Student: What surface of the target does this antibody Fv cover?

Tutor: It covers a helical stretch of an SRPBCC family protein from Paraburkholderia, along with nearby strands and loops. The surface mixes hydrophobic and charged side chains. All structures and binding effects here come from computation rather than experiment.

Student: The target sequence is: MATVYRDISVEAAAEDVWAALRDPANVAQVFAGVLTEARMENDVRWVTFADGTVIEERVIGVDDAHMRLAYTVGGGRFEHHHATLQVMQDSPQRCRVVWISDFKPDERIQMAEPLTDAGCAALKRNLARR

The starting antibody is: VH: QITLKESGPTLVKPTQTLTLTCTVSGFSLTDNDVNWIRQPPGKALEWLGVIRISGNTYYNAAFMSRLTITKDNSKNQVVLTMNNMDPVDTATYYCARSILLALQVVFDYWGQGTLVTVSS VL: DIQMTQSPSSLSASVGDRVTITCKASQDIEDFLAWYQQKPGKAPKLLIYDASKRATGVPDRFSGSGYGTDFTFTISSLQPEDIATYFCQQLLSLPFTFGQGTKLEIK

In silico complex, binder last:
């Protein structure tokens, strides 16, 4: 199993960041600059990247008590994938987003790591207090 | 316009340390990974390593004991350092940007390359 | 390390010919394969990624196919400007490895 672990600071209140993240259909706004659109039906969302690539993701759960969203990437690039985004409060006006992805086969880290880093940059930019 | 340009010495003596600088333009090192690749005369290209936007590095195991890649995001520079050079390390050295397309790593822009000769 | 074996090592063809180059991986790389064109004294230029997808601005005469271990690159109608060395690269696992290349010449 390979893991990508990121812990990023966001200059916004934890509840505002969680409000944006907890709606799985809002993913294209949260990750604007990486994603251009998203469509969701039931527990599945299709996210479109700037190059037109469409990826299917299944939302596993939204846990308001822990401000944690879990999802899995479909479409055959992984044998197994599980990821979580969790908001952790630092102060009334600053939080952290902890993004953990676990997957097989281990070689998929060459795709998953740069993708997660691009997502972290977008998330930090888009969710900062305006 | 996206460009990468390698610079540094073109002649190095055996045992010396090679330092090459890749200067990038038209994209940010906070958004893109940069790789080093070399091509010995008449032989296949060899991937040396990558520095991620995070600063994490991955190296080809054949070179990792003497290879270091660093970067300075504000200067748009990626630096390759290779210790203990040997005549077999004579090659053209390239830097290349990597991005994701269709969830595949893609080397979409390469520098022009710089020939480094290792001899007495 | 994943070995990439490319054939033929050199090829001579006429303008308008269909040219085929093959690349074989020592283990399953799925579709994590790119094809490059390198003209003498120039940097490699990406032609094909994901085994079969053309990079932006690459003419339709260039195509790729394959999955797993066996891959094919095709120029459907050879043009004079296509004189170059062509090589594949696997992008599944580190170290990313390259074929030794196919030198293409015009008769």
């Amino acid at each position: 199993m390979a893991t990508v672990y990121r812990d990023i600071s966001v200059e916004a209140a934890a509840e505002d960041v969680w409000a944006a993240l907890r709606d799985p259909a809002n993913v294209a706004q949260v990750f604007a600059g990486v994603l251009t659109e998203a469509r969701m039906e039931n527990d599945v969302r299709w996210v479109t990247f700037a190059d037109g690539t469409v990826i299917e993701e299944r939302v596993i759960g939204v846990d308001d008590a822990h401000m944690r969203l879990a999802y899995t990437v479909g479409g055959g690039r992984f044998e197994h994938h599980h990821a979580t985004l969790q908001v952790m409060q630092d102060s009334p006006q600053r939080c952290r987003v902890v993004w953990i992805s676990d997957f097989k086969p281990d070689e998929r880290i060459q795709m998953a790591e740069p993708l997660t880093d691009a997502g972290c940059a977008a998330l930090k930019r888009n969710l900062a207090r305006r | 316009q996206i460009t990468l340009k390698e610079s540094g010495p073109t002649l190095v003596k055996p045992t010396q340390t090679l330092t090459l600088t890749c200067t990038v333009s038209g994209f940010s090192l906070t958004d893109n990974d940069v790789n080093w690749i070399r091509q010995p005369p008449g032989k296949a290209l060899e991937w040396l390593g990558v520095i991620r936007i995070s600063g994490n590095t991955y190296y080809n195991a054949a070179f990792m004991s003497r290879l270091t890649i660093t970067k300075d995001n504000s200067k748009n520079q990626v630096v390759l350092t290779m210790n203990n050079m040997d005549p077999v390390d004579t090659a053209t050295y390239y830097c290349a940007r990597s991005i994701l397309l269709a969830l595949q790593v893609v080397f979409d822009y390469w520098g022009q390359g710089t020939l480094v000769t290792v001899s007495s | 390390d994943i070995q990439m074996t490319q054939s033929p090592s050199s090829l001579s063809a006429s303008v308008g010919d269909r040219v085929t180059i093959t690349c074989k991986a020592s283990q399953d790389i799925e579709d994590f394969l790119a094809w490059y064109q390198q003209k003498p004294g120039k940097a490699p230029k990406l032609l094909i990624y994901d085994a079969s997808k053309r990079a932006t601005g690459v003419p339709d005469r260039f195509s790729g196919s394959g999955y797993g271990t066996d891959f094919t690159f095709t120029i459907s109608s050879l043009q004079p400007e296509d004189i170059a060395t062509y090589f594949c690269q696997q992008l599944l696992s580190l170290p990313f490895t390259f074929g030794q290349g196919t030198k293409l010449e015009i008769k």

How are residues named?

Tutor: HC and LC mark the antibody's heavy and light chains, each numbered sequentially. Residues without a chain label belong to the target.

Student: Does the variant with L to A at HC position 103 and F to R at LC position 32 outperform the starting design?

Tutor: No, it is predicted to bind far worse. Originally, HC L103 in CDR-H3 rests against hydrophobic F49, I55 and M111, while LC F32 in CDR-L1 lies against R77 and R108. The variant has no reliable bound structure. Alanine plausibly leaves a gap, and arginine may repel the target's arginines, but the effects cannot be separated.

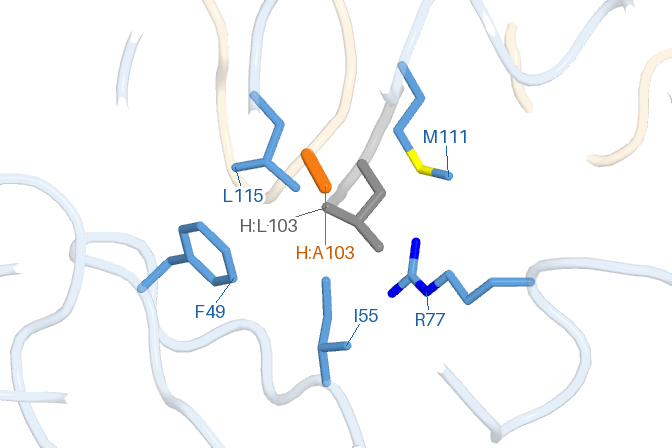
L to A at HC position 103 is shown near F49, I55 and M111, with the old side chain gray, the new one orange and target residues blue. Throughout, dashed lines are the polar contacts of just the one model drawn; the text goes by what most predictions agree on, which may be fewer bonds.

Student: Do R to S at HC position 52 and A to Q at HC position 102 make a better or a worse binder?

Tutor: A worse binder, by prediction. HC R52 in CDR-H2 starts with a hydrogen bond to Q110 and a salt bridge to E113, and the HC A102 backbone bonds to D51 and R77. Serine may be too short to reach the helix, though the variant's placement is too uncertain to tell.

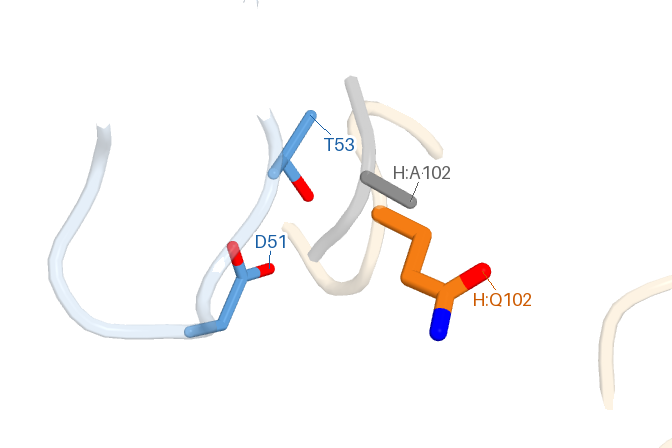
A to Q at HC position 102 is shown with D51 and T53.

Student: How do I to K at HC position 53 and F to Q at LC position 32 affect affinity?

Tutor: Predicted affinity decreases. The changes replace the isoleucine touching D117 and the aromatic ring beside R77 and R108. No dependable pose emerges, so lost packing is only a possible explanation. The starting antibody remains the working design.

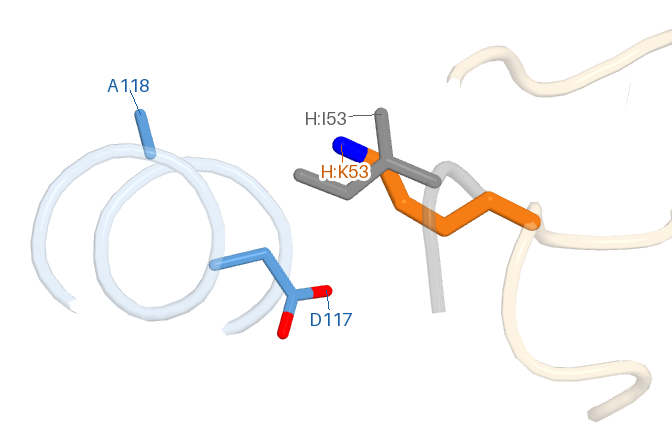
I to K at HC position 53 is shown with D117 and A118.

Student: Does A to S at HC position 102, with L to N at LC position 92, outperform the working design?

Tutor: Yes, it is predicted to bind far better, and it becomes the working design. In CDR-L3, LC N92 keeps leucine's contact with E107 and adds a hydrogen bond to R108. A neutral amide seems well suited to these oppositely charged neighbours. HC S102 retains the backbone bond to D51, though not the one to R77.

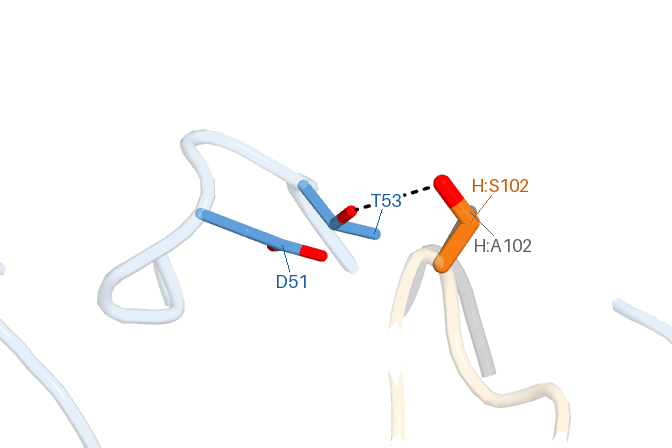
A to S at HC position 102 is shown with D51 and T53.

Student: Is the binder better or worse with E to M at LC position 30 and N to D at LC position 92?

Tutor: Worse, in the predictions. LC position 30 trades its salt bridge to R108 for packing against R77. LC D92 now pairs with R108, and HC R52 and HC N56 gain hydrogen bonds to Q110 and E113, respectively. These gains apparently fall short, perhaps because aspartate brings negative charge near E107.

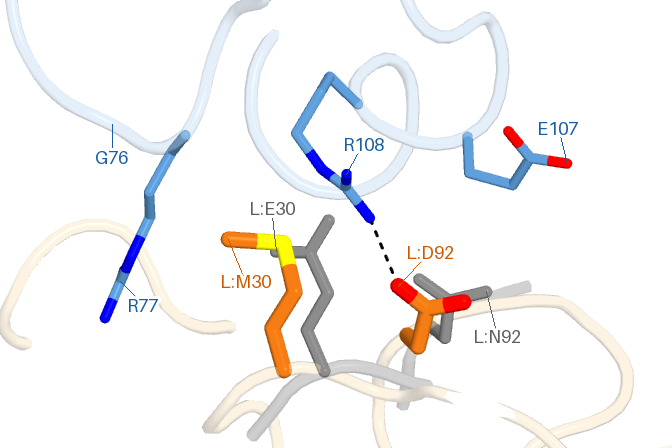
N to D at LC position 92 and E to M at LC position 30 are shown with R77, E107 and R108.

Student: What does N to H at LC position 92 alone do to affinity?

Tutor: Computed affinity falls. Histidine still touches E107 but loses the hydrogen bond to R108, suggesting that its ring cannot reproduce the amide's bonding geometry.

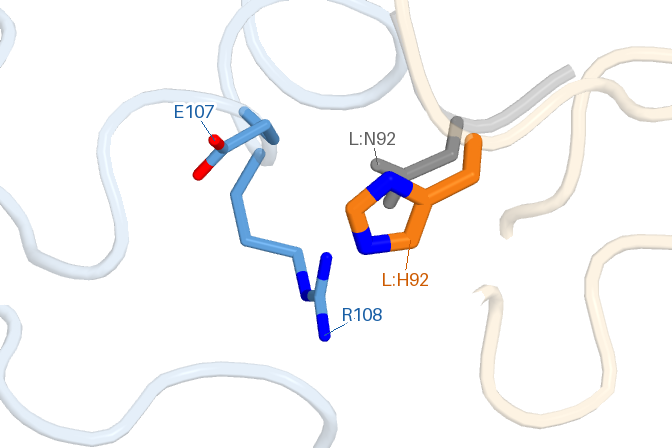
N to H at LC position 92 is shown with E107 and R108.

Student: Does I to N at HC position 53, with Q to E at HC position 104, beat the working design?

Tutor: No, it is predicted to underperform. Where isoleucine sat against D117, asparagine only grazes D117 and A118. HC position 104 loses its faint contact with R77, so glutamate earns no salt bridge there. HC L101 also comes away from D51. Looser packing may explain the decline.

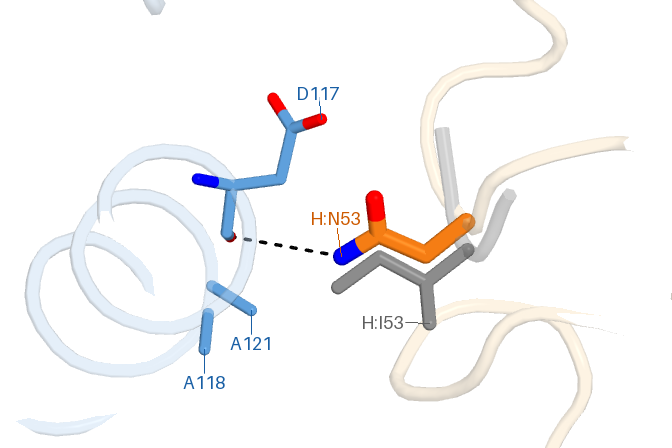
I to N at HC position 53 is shown with D117, A118 and A121.

Student: Does S to A at HC position 102 make a better or a worse binder?

Tutor: Neither; predicted binding stays comparable, and serine is kept. Both residues reach D51 through the backbone, which needs no hydroxyl. This reversal also points to LC N92 as the source of the earlier large gain.

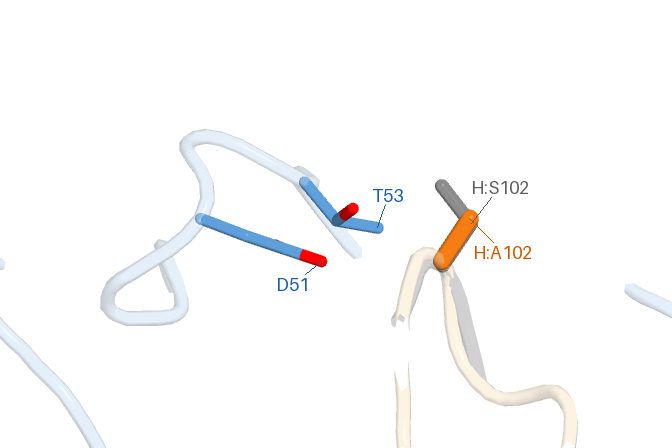
S to A at HC position 102 is shown with D51 and T53.

Student: How does affinity respond to I to L at HC position 53 and L to I at HC position 100?

Tutor: There is no discernible predicted effect, and neither change is kept. HC position 53 still meets D117, and HC position 100 still covers M111, P114 and L115. Elsewhere, HC L103 gains contact with R77 while LC F96 leaves Q110. Both changed sites seem to tolerate a similar hydrophobic side chain.

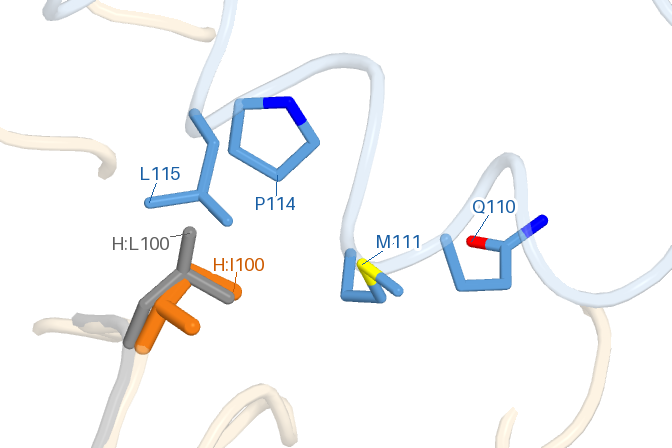
L to I at HC position 100 is shown with M111, P114 and L115.

Student: Does Y to K at HC position 58 outperform the working design?

Tutor: Yes, modelled binding improves, and the change carries forward. This CDR-H2 tyrosine touched and hydrogen-bonded to E113, whereas lysine forms a salt bridge with it. Charge pairing is the likely benefit, although other contacts shift too: HC S54 gains a hydrogen bond to D117, and HC L103 exchanges M111 for T53.

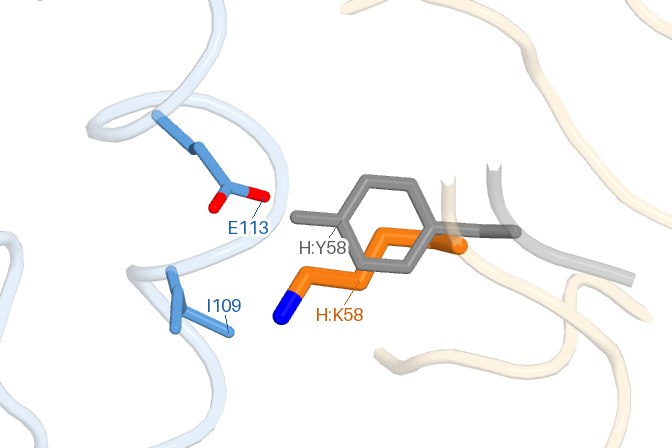
Y to K at HC position 58 is shown with I109 and E113.

Student: Is the binder better or worse with L to D at LC position 91 and N to L at LC position 92?

Tutor: Far worse, as computed. Beforehand, both backbones hydrogen-bond to Q110, and LC N92 bonds to R108 through backbone and side chain. Afterwards, aspartate has no lasting contact and leucine merely brushes the helix. LC E30 also loses a salt bridge to R77. Disrupting this polar network probably accounts for the drop.

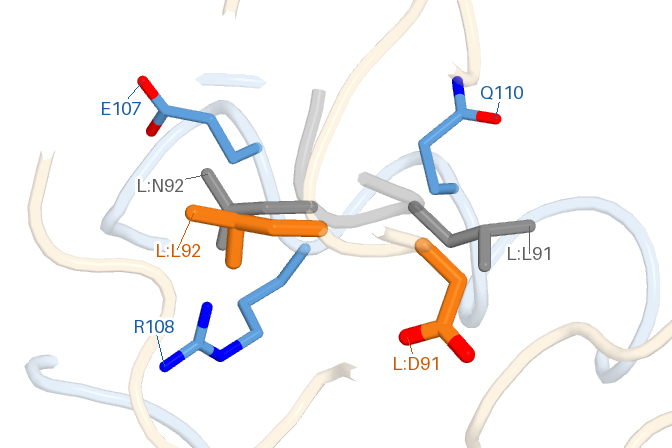
N to L at LC position 92 and L to D at LC position 91 are shown with E107, R108 and Q110.

Student: What happens to affinity with L to I at HC position 103 and F to L at LC position 96?

Tutor: It is expected to decrease. Isoleucine still reaches F49, I55 and L115, but the smaller LC L96 in CDR-L3 no longer holds against Q110. The hydrogen bonds from HC S54 to D117 and HC S102 to D51 also vanish, while some new contacts form elsewhere. Either change could be responsible.

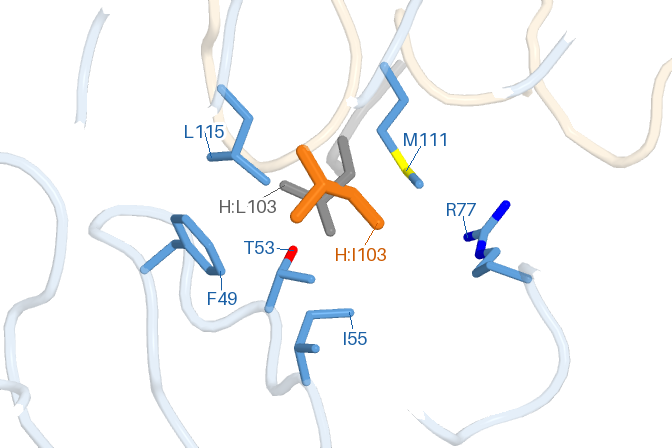
L to I at HC position 103 is shown with F49, I55, M111 and L115.

Student: Does R to Y at HC position 52, with S to N at HC position 102, outperform the working design?

Tutor: Yes, it is predicted to bind better, and both changes are kept. Tyrosine lies against E113 and P114 as arginine did, without the salt bridge, which may be dispensable with HC K58 serving E113. HC N102 keeps the backbone bond to D51, HC I53 gains A118, and HC L103 regains M111. Neither change can take sole credit.

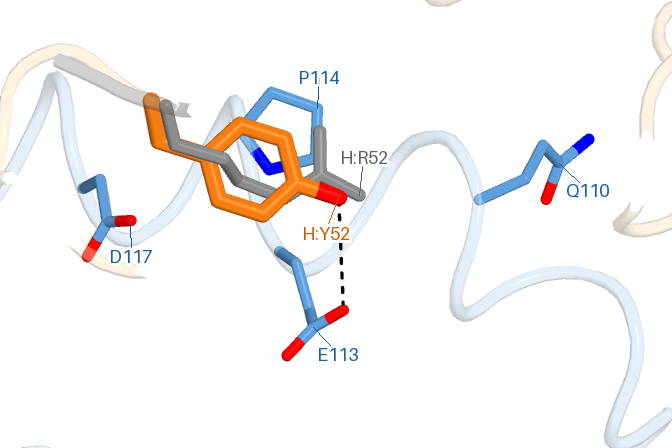
R to Y at HC position 52 is shown with E113 and P114.

Student: Do L to T at LC position 91 and N to E at LC position 92 give a better or a worse binder?

Tutor: A worse one, by prediction. Threonine preserves the backbone bond to Q110. Glutamate forms a salt bridge with R108, but loses asparagine's backbone bonds and sits close to negatively charged E107. Those costs may outweigh the attraction.

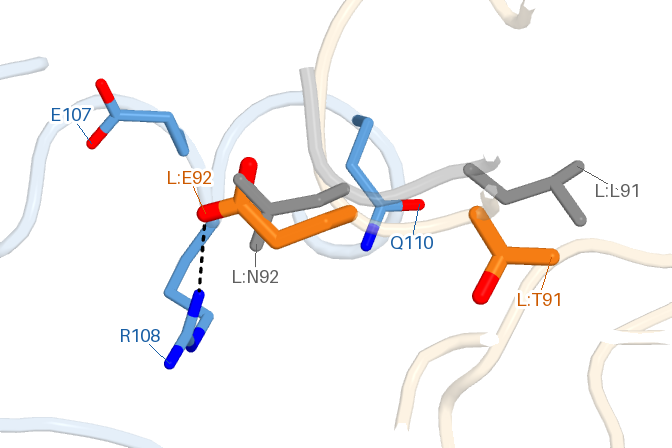
N to E at LC position 92 and L to T at LC position 91 are shown with E107, R108 and Q110.

Student: What is the effect on affinity of F to W at LC position 96?

Tutor: Modelled affinity decreases. Either ring rests on Q110, but with tryptophan, HC L103 loses contact with M111. The extra bulk may disturb the neighbouring fit.

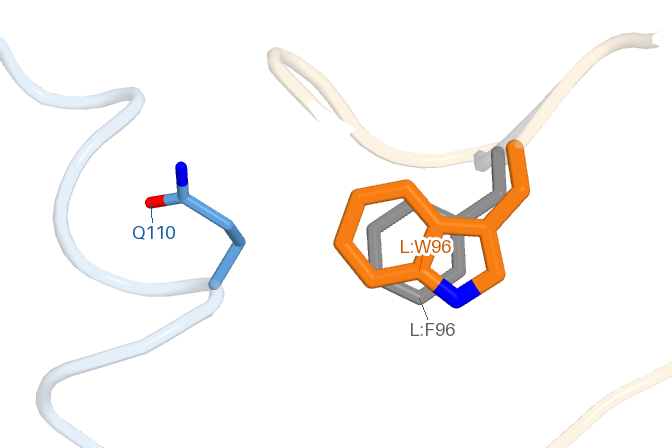
F to W at LC position 96 is shown with Q110.

Student: Which design is best overall?

Tutor: The working design with HC Y52, HC K58, HC N102 and LC N92. It has a confidently modelled interface and is predicted to bind far better than the start.

Its sequence is: VH: QITLKESGPTLVKPTQTLTLTCTVSGFSLTDNDVNWIRQPPGKALEWLGVIYISGNTKYNAAFMSRLTITKDNSKNQVVLTMNNMDPVDTATYYCARSILLNLQVVFDYWGQGTLVTVSS VL: DIQMTQSPSSLSASVGDRVTITCKASQDIEDFLAWYQQKPGKAPKLLIYDASKRATGVPDRFSGSGYGTDFTFTISSLQPEDIATYFCQQLNSLPFTFGQGTKLEIK

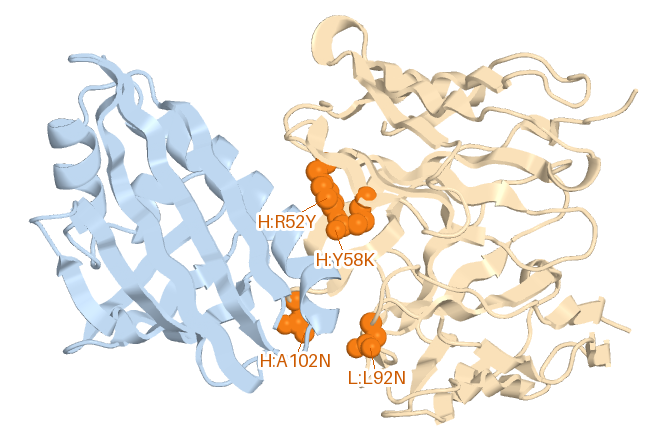
The whole final complex is shown with the target pale blue, the antibody pale orange and side chains that differ from the start as orange spheres.

Student: What does this target want from a binder?

Tutor: The clearest predicted preferences are asparagine at LC position 92, bonding to R108 and Q110, and lysine at HC position 58, pairing with E113. The favored designs also keep aliphatic side chains at HC positions 100 and 103 over the hydrophobic patch, and at HC position 53 beside D117. They have phenylalanine at LC positions 32 and 96, and a large residue at HC position 52. HC position 102 works through its backbone and accommodates alanine, serine or asparagine.

The predictions disfavor histidine or leucine at LC position 92 and tryptophan at LC position 96. On the less certain evidence of paired changes, they also argue against acidic residues at LC positions 91 and 92, shrinking HC L103, and making HC I53 or LC F32 polar.